Point mutations in a nanobody designed against an Eggerthella metal-dependent transcriptional regulator

The starting design was a nanobody (VHH) that sat against a helix near the N-terminus of its target, a metal-dependent transcriptional regulator from Eggerthella, with CDR3 running alongside the target's C-terminal loop. All structures and binding effects described here were computed, and none was measured.

Target sequence, possibly a single domain: MTLSESREDYLENLLILETRSGGFVRQVDMASRMGFSKASISKAMSSLSAEGYVEFRPRGLVRLSNGGTQNR

Starting nanobody: QVQLQESGGGLVQAGGSLRLSCAASGRTSSIYLMGWFRQAPGKEREFVAAIRWSSGKTYDADSVKGRFAISRDNAKNTVYLQMNSLKPEDTAVYYCAALVLERSGSRPLFSRYWGQGTQVTVSS

This is the structural model for those sequences.
Amino acid sequence: MTLSESREDYLENLLILETRSGGFVRQVDMASRMGFSKASISKAMSSLSAEGYVEFRPRGLVRLSNGGTQNR
Amino acid sequence: QVQLQESGGGLVQAGGSLRLSCAASGRTSSIYLMGWFRQAPGKEREFVAAIRWSSGKTYDADSVKGRFAISRDNAKNTVYLQMNSLKPEDTAVYYCAALVLERSGSRPLFSRYWGQGTQVTVSS
Repeated sequence: MTLSESREDYLENLLILETRSGGFVRQVDMASRMGFSKASISKAMSSLSAEGYVEFRPRGLVRLSNGGTQNR
Repeated sequence: QVQLQESGGGLVQAGGSLRLSCAASGRTSSIYLMGWFRQAPGKEREFVAAIRWSSGKTYDADSVKGRFAISRDNAKNTVYLQMNSLKPEDTAVYYCAALVLERSGSRPLFSRYWGQGTQVTVSS
């Protein structure tokens, strides 16, 4: 079993989960989906947030930085 | 500003095949990822497949793995979803989606774009 910690994989899984959840994603759900520890997810989310790719909300909720949603 | 135009939906018998297309137009230079979601009546929208624009890496939902294949044509800013071995459970409106990485100064922002959807109906 090969584990990937590439930053882009985290971003893509965030998109997948945010569409299911209607917005913000629990880090525990990221951990479950990707098969990583909660600590690994938390470290990655913190790193991506420091670079502006990820936004945090209370209770550990995260999402991709939001430039908006557009139809057409 | 990006517009997405789906095509290729229709009615097909179980076991058959369809190919969906989604063309992106407008300010397409910063597309990060394109893909497909679907929504059946009475169900929530679910992820189907996506392709990372820079690398061509693909992601598939378990429910379609081995049956659907996403691909792209970079010159046309178009993604395709080849759907094989179709089942009645695949009946849904299929939506093209794009994630565009924009920057305001050094600040990255992801803008989400959706098409209007194309109906796929699989009869038994």

Numbering is sequential along each chain and follows no antibody scheme. Binder Arg52, Lys57 and Tyr59 in CDR2 faced an acidic patch formed by target Glu8, Asp9 and Glu12. Further along that helix, framework Phe47 and Phe37 rested on target Ile16 and Thr19, respectively. CDR3 covered target Leu15, Tyr53 and Leu64 and paired its backbone with the C-terminal loop.

1. The CDR1 mutation p.Tyr32Phe was predicted to be advantageous relative to the starting design. Tyrosine had only grazed target Glu8, Leu11 and Glu12, whereas phenylalanine packed against Glu8 and Leu11, and neighbouring binder Leu33 gained contact with target Leu15. Removing the hydroxyl probably let the ring settle against the leucine and the nonpolar part of the glutamate side chain. This mutant became the current lead.

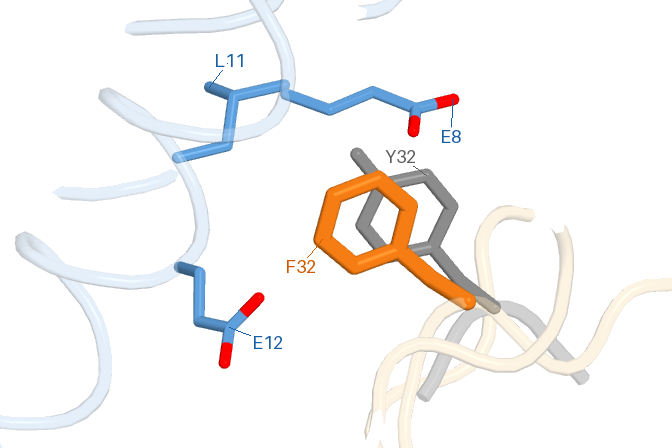
The p.Tyr32Phe site, with the old side chain in gray, the new one in orange, and target Glu8, Leu11 and Glu12 in blue. Throughout, dashed lines are the polar contacts of just the one model drawn; the text counts only contacts that most of the models share.

2. Also in CDR1, p.Leu33Glu was predicted to be severely damaging. Leucine had lain against target Glu12 and Leu15, but the mutant could not be placed reliably on the target, so its contacts were unknown. Loss of nonpolar packing, compounded by a negative charge beside Glu12, was a plausible cause. Leu33 was kept.

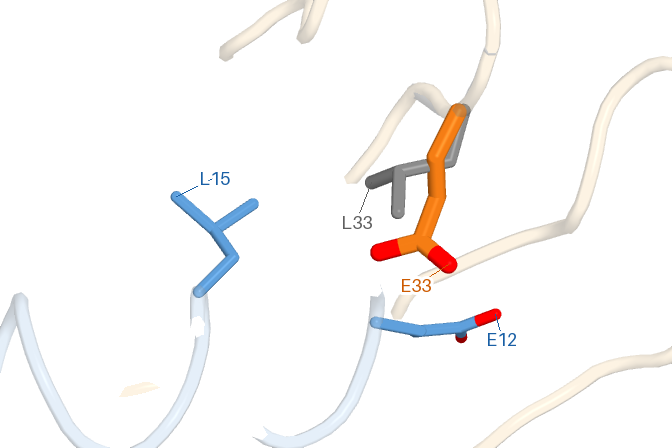
The p.Leu33Glu mutant superimposed on the earlier design's pose, beside target Glu12 and Leu15.

3. For p.Pro108Arg in CDR3, the predicted effect was damaging. Proline had packed against target Gly52 and Tyr53, with a backbone hydrogen bond to Ser65. Arginine kept the Tyr53 and Ser65 contacts and added hydrogen bonds to Tyr53 and the target Glu51 backbone. However, it left Gly52, and binder Ser111 lost its hydrogen bond to the target Gly67 backbone. The new polar contacts apparently did not make up for proline's fit, and the current lead stood.

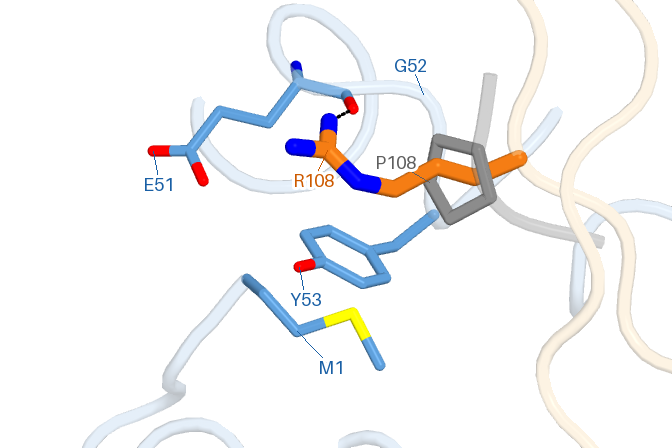
The p.Pro108Arg site with target Met1, Glu51, Gly52 and Tyr53.

4. At the same position, p.Pro108Val was predicted to be damaging. Valine retained packing on target Tyr53 but lost the contacts with Gly52 and Ser65, and the bond from binder Ser111 to target Gly67 again disappeared. A nonpolar side chain of about proline's size thus seemed insufficient in itself. The mutation was dropped.

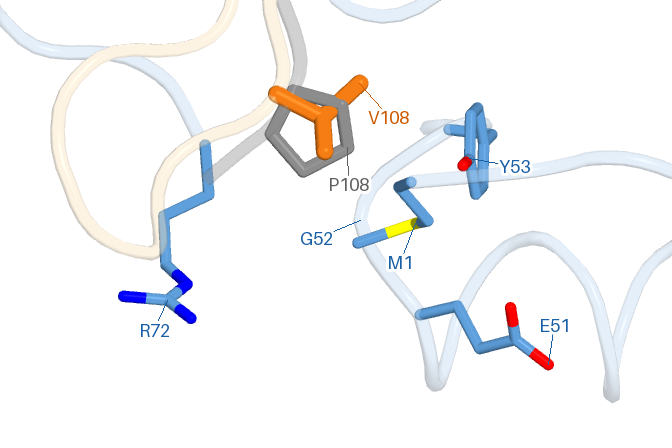
View of p.Pro108Val among target Met1, Glu51, Gly52, Tyr53 and Arg72.

5. The CDR2 mutation p.Ser54Leu was predicted to be advantageous. Serine had hydrogen-bonded to target Glu8, while leucine made no lasting contact with the target. Nearby, binder Lys57 gained packing on target Glu5, binder Tyr59 shifted its packing from target Glu12 to Ile16, and binder Leu33 lost target Leu15. The benefit may have been indirect, since the contacts of Leu54 itself did not explain it. The current lead now carried Phe32 and Leu54.

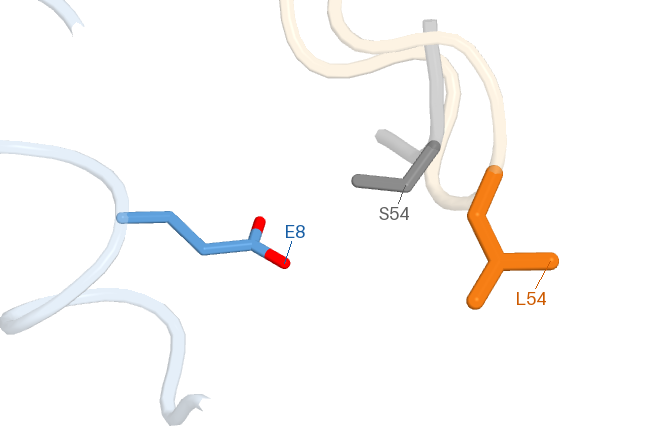
The p.Ser54Leu site with target Glu8.

6. In CDR3, p.Pro108Gly was predicted to be strongly damaging. Glycine preserved the backbone hydrogen bond to target Ser65 but had no side chain to lay against Gly52 and Tyr53. Binder Arg45, Arg52 and Ser111 also lost contacts with target Thr19, Asp9 and Gly67, respectively. The missing packing, perhaps together with a more flexible loop, probably accounted for the result. Pro108 was retained.

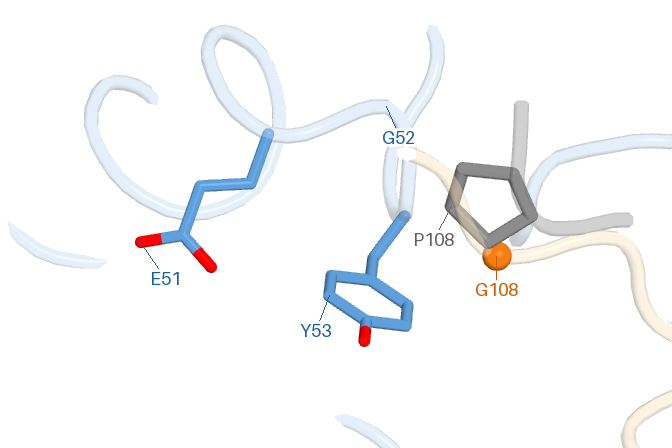
Close-up of p.Pro108Gly beside target Glu51, Gly52 and Tyr53.

7. The mutation p.Phe32Tyr, which restored the original CDR1 residue in the presence of Leu54, was predicted to be severely damaging. The ring still touched target Glu8 but no longer packed on Leu11. Among other shifts, binder Tyr59 gained a hydrogen bond to target Asp9, while binder Arg52 and Lys57 lost some packing. As in the first mutant, the comparison suggested that a hydroxyl suited this partly nonpolar site poorly. Phe32 stayed.

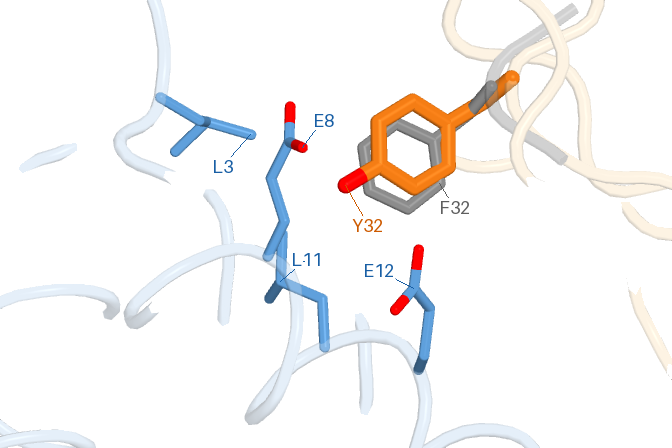
The p.Phe32Tyr site with target Leu3, Glu8, Leu11 and Glu12.

8. A highly damaging effect was predicted for p.Lys57Ile in CDR2. Isoleucine still packed against target Glu5 but could not reproduce lysine's salt bridges to Glu5 and Asp9. Binder Ser111 and Arg112 also lost hydrogen bonds to the target backbone. Because the local packing survived, the positive charge appeared to be what mattered at this position. The current lead kept Lys57.

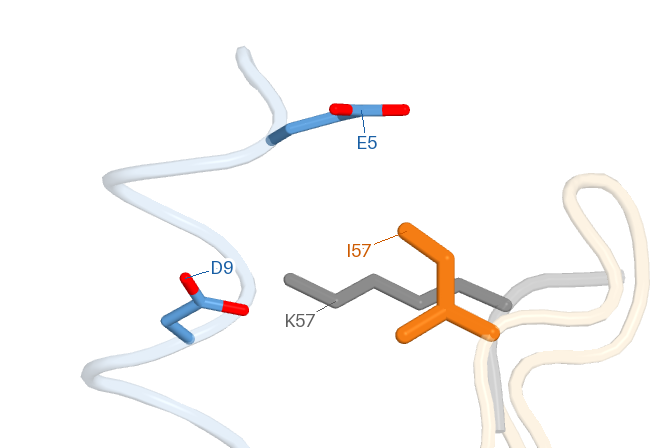
View of p.Lys57Ile with target Glu5 and Asp9.

9. The CDR3 mutation p.Arg112Ser was predicted to be severely damaging. Arginine had formed a salt bridge with target Glu18, hydrogen-bonded to Asn66 and the Leu64 backbone, and packed against Thr69, while its own backbone paired with target Gly68 and Gln70. No dependable binding arrangement emerged for the mutant. Short, uncharged serine presumably could not span the target's helix and loop as arginine had, and it was not carried forward.

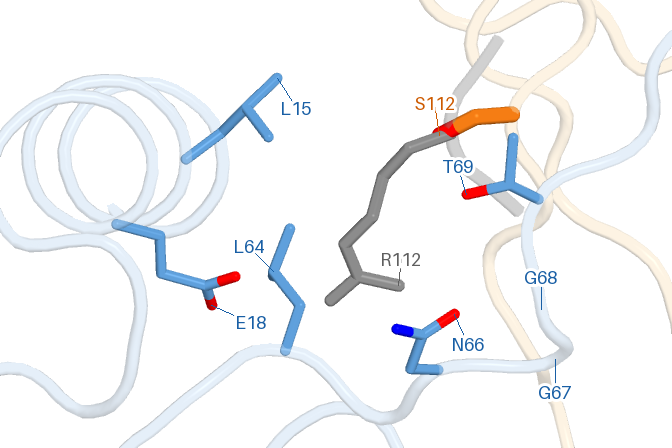
The p.Arg112Ser site with target residues including Glu18, Leu64, Asn66, Gly68 and Thr69.

10. In CDR2, p.Arg52Ser was predicted to be strongly damaging. Arginine had made salt bridges with target Glu8, Asp9 and Glu12 and packed against Glu8 and Asp9, whereas serine offered only a hydrogen bond to Glu12. Binder Lys57 also lost its hold on target Glu5. Added packing by binder Phe32 on target Leu3 and Glu12 apparently could not offset the removal of a positive charge from the acidic patch. Arg52 was retained.

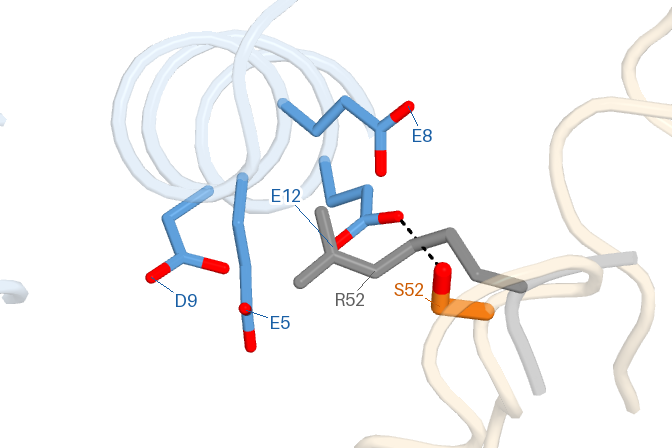
Close-up of p.Arg52Ser with target Glu5, Glu8, Asp9 and Glu12.

11. For p.Leu101Phe in CDR3, the predicted effect was severely damaging. Both side chains packed against target Tyr53, and binder Tyr59 and Leu109 even gained packing elsewhere, so the contacts did not explain the outcome. The larger, rigid ring may simply have fitted less well than leucine. The current lead was unchanged.

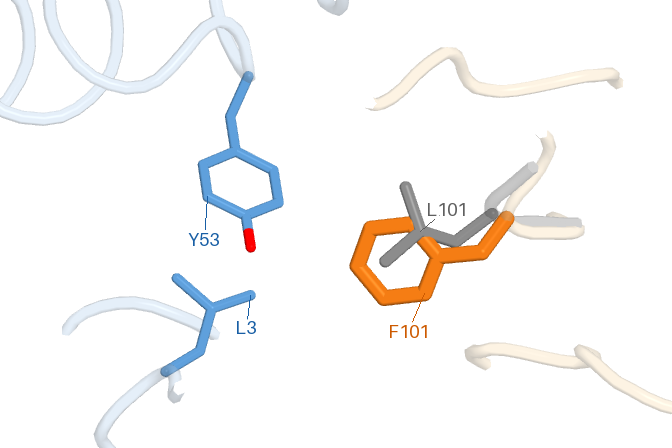
The p.Leu101Phe site with target Leu3 and Tyr53.

12. The CDR3 mutation p.Pro108His was predicted to be highly damaging. Histidine packed against target Tyr53 and hydrogen-bonded to it, but proline's packing on target Gly52 gave way to a hydrogen bond between backbones, and the bond to target Ser65 was lost. As with arginine here, polar contacts seemed a poor substitute for close nonpolar fit, although they did not explain why histidine fared worse. Proline stayed in place.

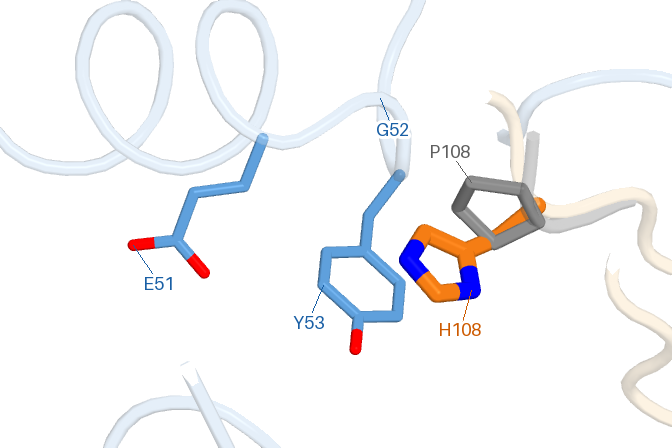
View of p.Pro108His beside target Glu51, Gly52 and Tyr53.

13. In CDR1, p.Leu33Gly was predicted to be severely damaging. Leucine had rested on target Glu12, while glycine made no persistent contact, and binder Arg52 lost its salt bridge to that same glutamate. Together with the glutamate mutant at this position, the result suggested that leucine's nonpolar bulk was needed, possibly also to hold Arg52 in position. The mutation was not adopted.

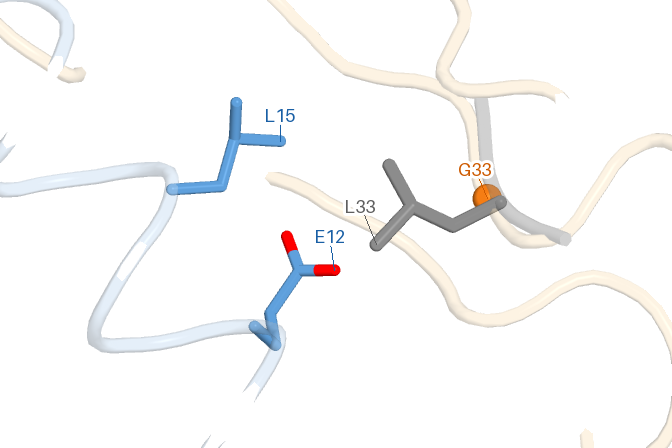
The p.Leu33Gly site with target Glu12 and Leu15.

14. The CDR2 mutation p.Tyr59Asn was predicted to be advantageous. In the current lead, tyrosine had packed against target Ile16. Asparagine instead hydrogen-bonded to target Glu12, on which binder Arg52 also gained packing. A compact amide able to donate a hydrogen bond probably suited the edge of the acidic patch and may have left more room for the arginine. This mutant became the current lead, adding Asn59 to Phe32 and Leu54.

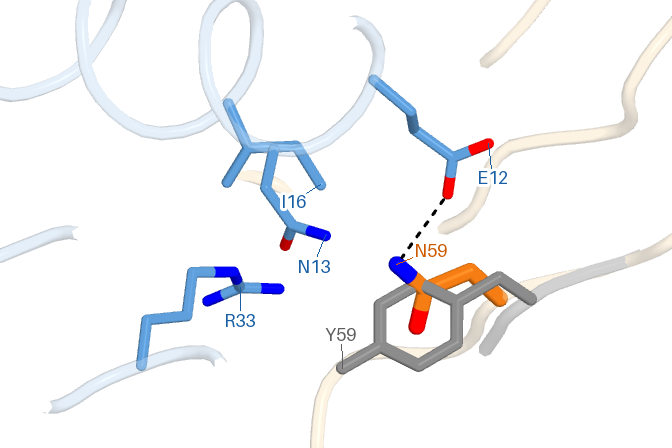
Close-up of p.Tyr59Asn with target Glu12, Asn13, Ile16 and Arg33.

15. In CDR3, p.Pro108Ile was predicted to be tolerated, with essentially no change. Isoleucine lost the backbone hydrogen bond to target Ser65 but, alone among the replacements tried here, packed against both Gly52 and Tyr53 as proline had. This suggested that covering that surface mattered more than the hydrogen bond or the proline ring, although the other replacements were made in earlier leads. The current lead kept Pro108.

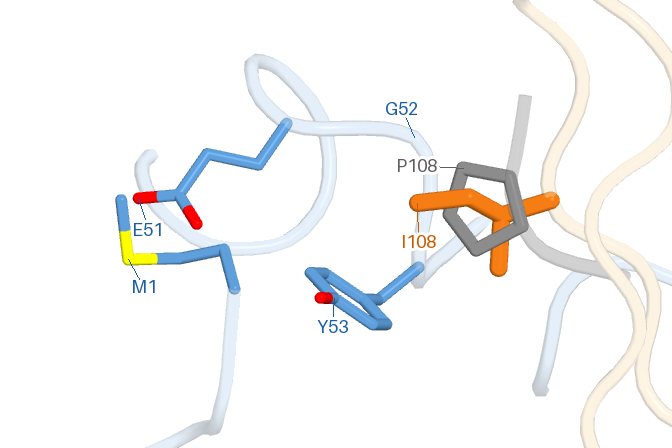
The p.Pro108Ile site with target Met1, Glu51, Gly52 and Tyr53.

16. The CDR3 mutation p.Arg103His was predicted to be tolerated, leaving the mutant about level with the current lead. Arginine had hydrogen-bonded to target Tyr53, whereas histidine did not engage the target consistently. That bond therefore seemed to contribute little, as is common where water can replace a polar partner. Arg103 was retained.

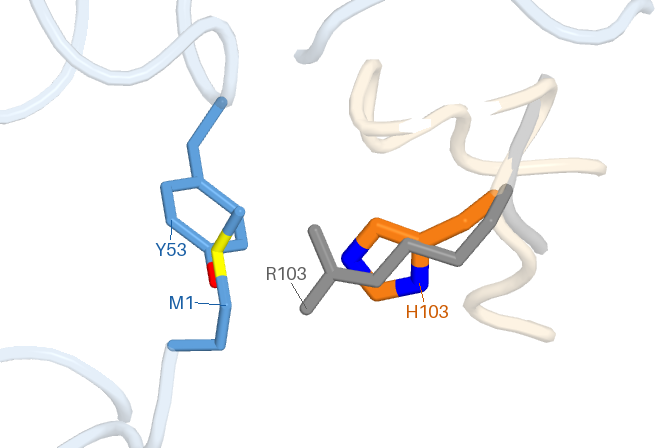
View of p.Arg103His with target Met1 and Tyr53.

The best design overall was mutant 14, which combined p.Tyr32Phe, p.Ser54Leu and p.Tyr59Asn. Together these mutations were predicted to be strongly advantageous relative to the starting design, and the interface was modelled with confidence.

Final nanobody: QVQLQESGGGLVQAGGSLRLSCAASGRTSSIFLMGWFRQAPGKEREFVAAIRWLSGKTNDADSVKGRFAISRDNAKNTVYLQMNSLKPEDTAVYYCAALVLERSGSRPLFSRYWGQGTQVTVSS

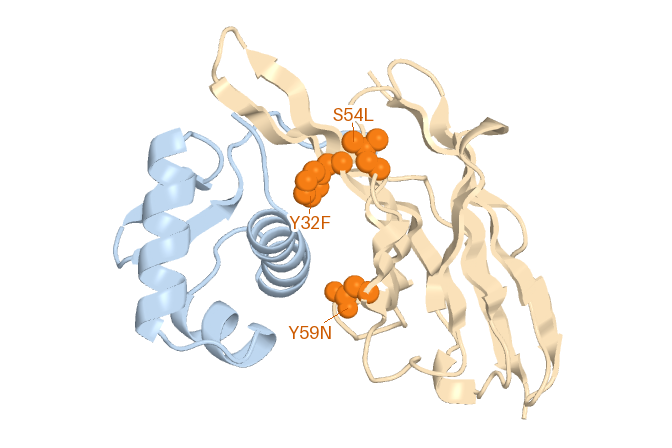
The whole final complex, with the target in pale blue, the binder in pale orange, and the side chains that differ from the start as orange spheres.

At the target's acidic patch of Glu5, Glu8, Asp9 and Glu12, the predictions favored long, positively charged side chains at binder positions 52 and 57, with a small, neutral hydrogen-bond donor at 59. Beside them, they favored nonpolar packing from binder Phe32 and Leu33. Leucine was preferred to serine at 54, although it made no stable contact of its own.

Around target Gly52 and Tyr53, shape appeared to matter most, with proline or isoleucine favored at binder position 108 and leucine at 101. Binder Arg112 supplied the reach and charge to link target Glu18 with the C-terminal loop, while the hydrogen bond from binder Arg103 seemed dispensable. Binder Phe110 and Trp114 also paired with that loop, and binder Phe37, Phe47 and Leu99 packed along the helix, but these positions were not varied.

The predictions argued against removing the positive charge at 52, 57 or 112, placing an acid at 33, or cutting 33 or 108 back to glycine. They also disfavored a ring hydroxyl at 32, phenylalanine at 101, and side chains at 108 that gave up packing on target Gly52, even when these added hydrogen bonds.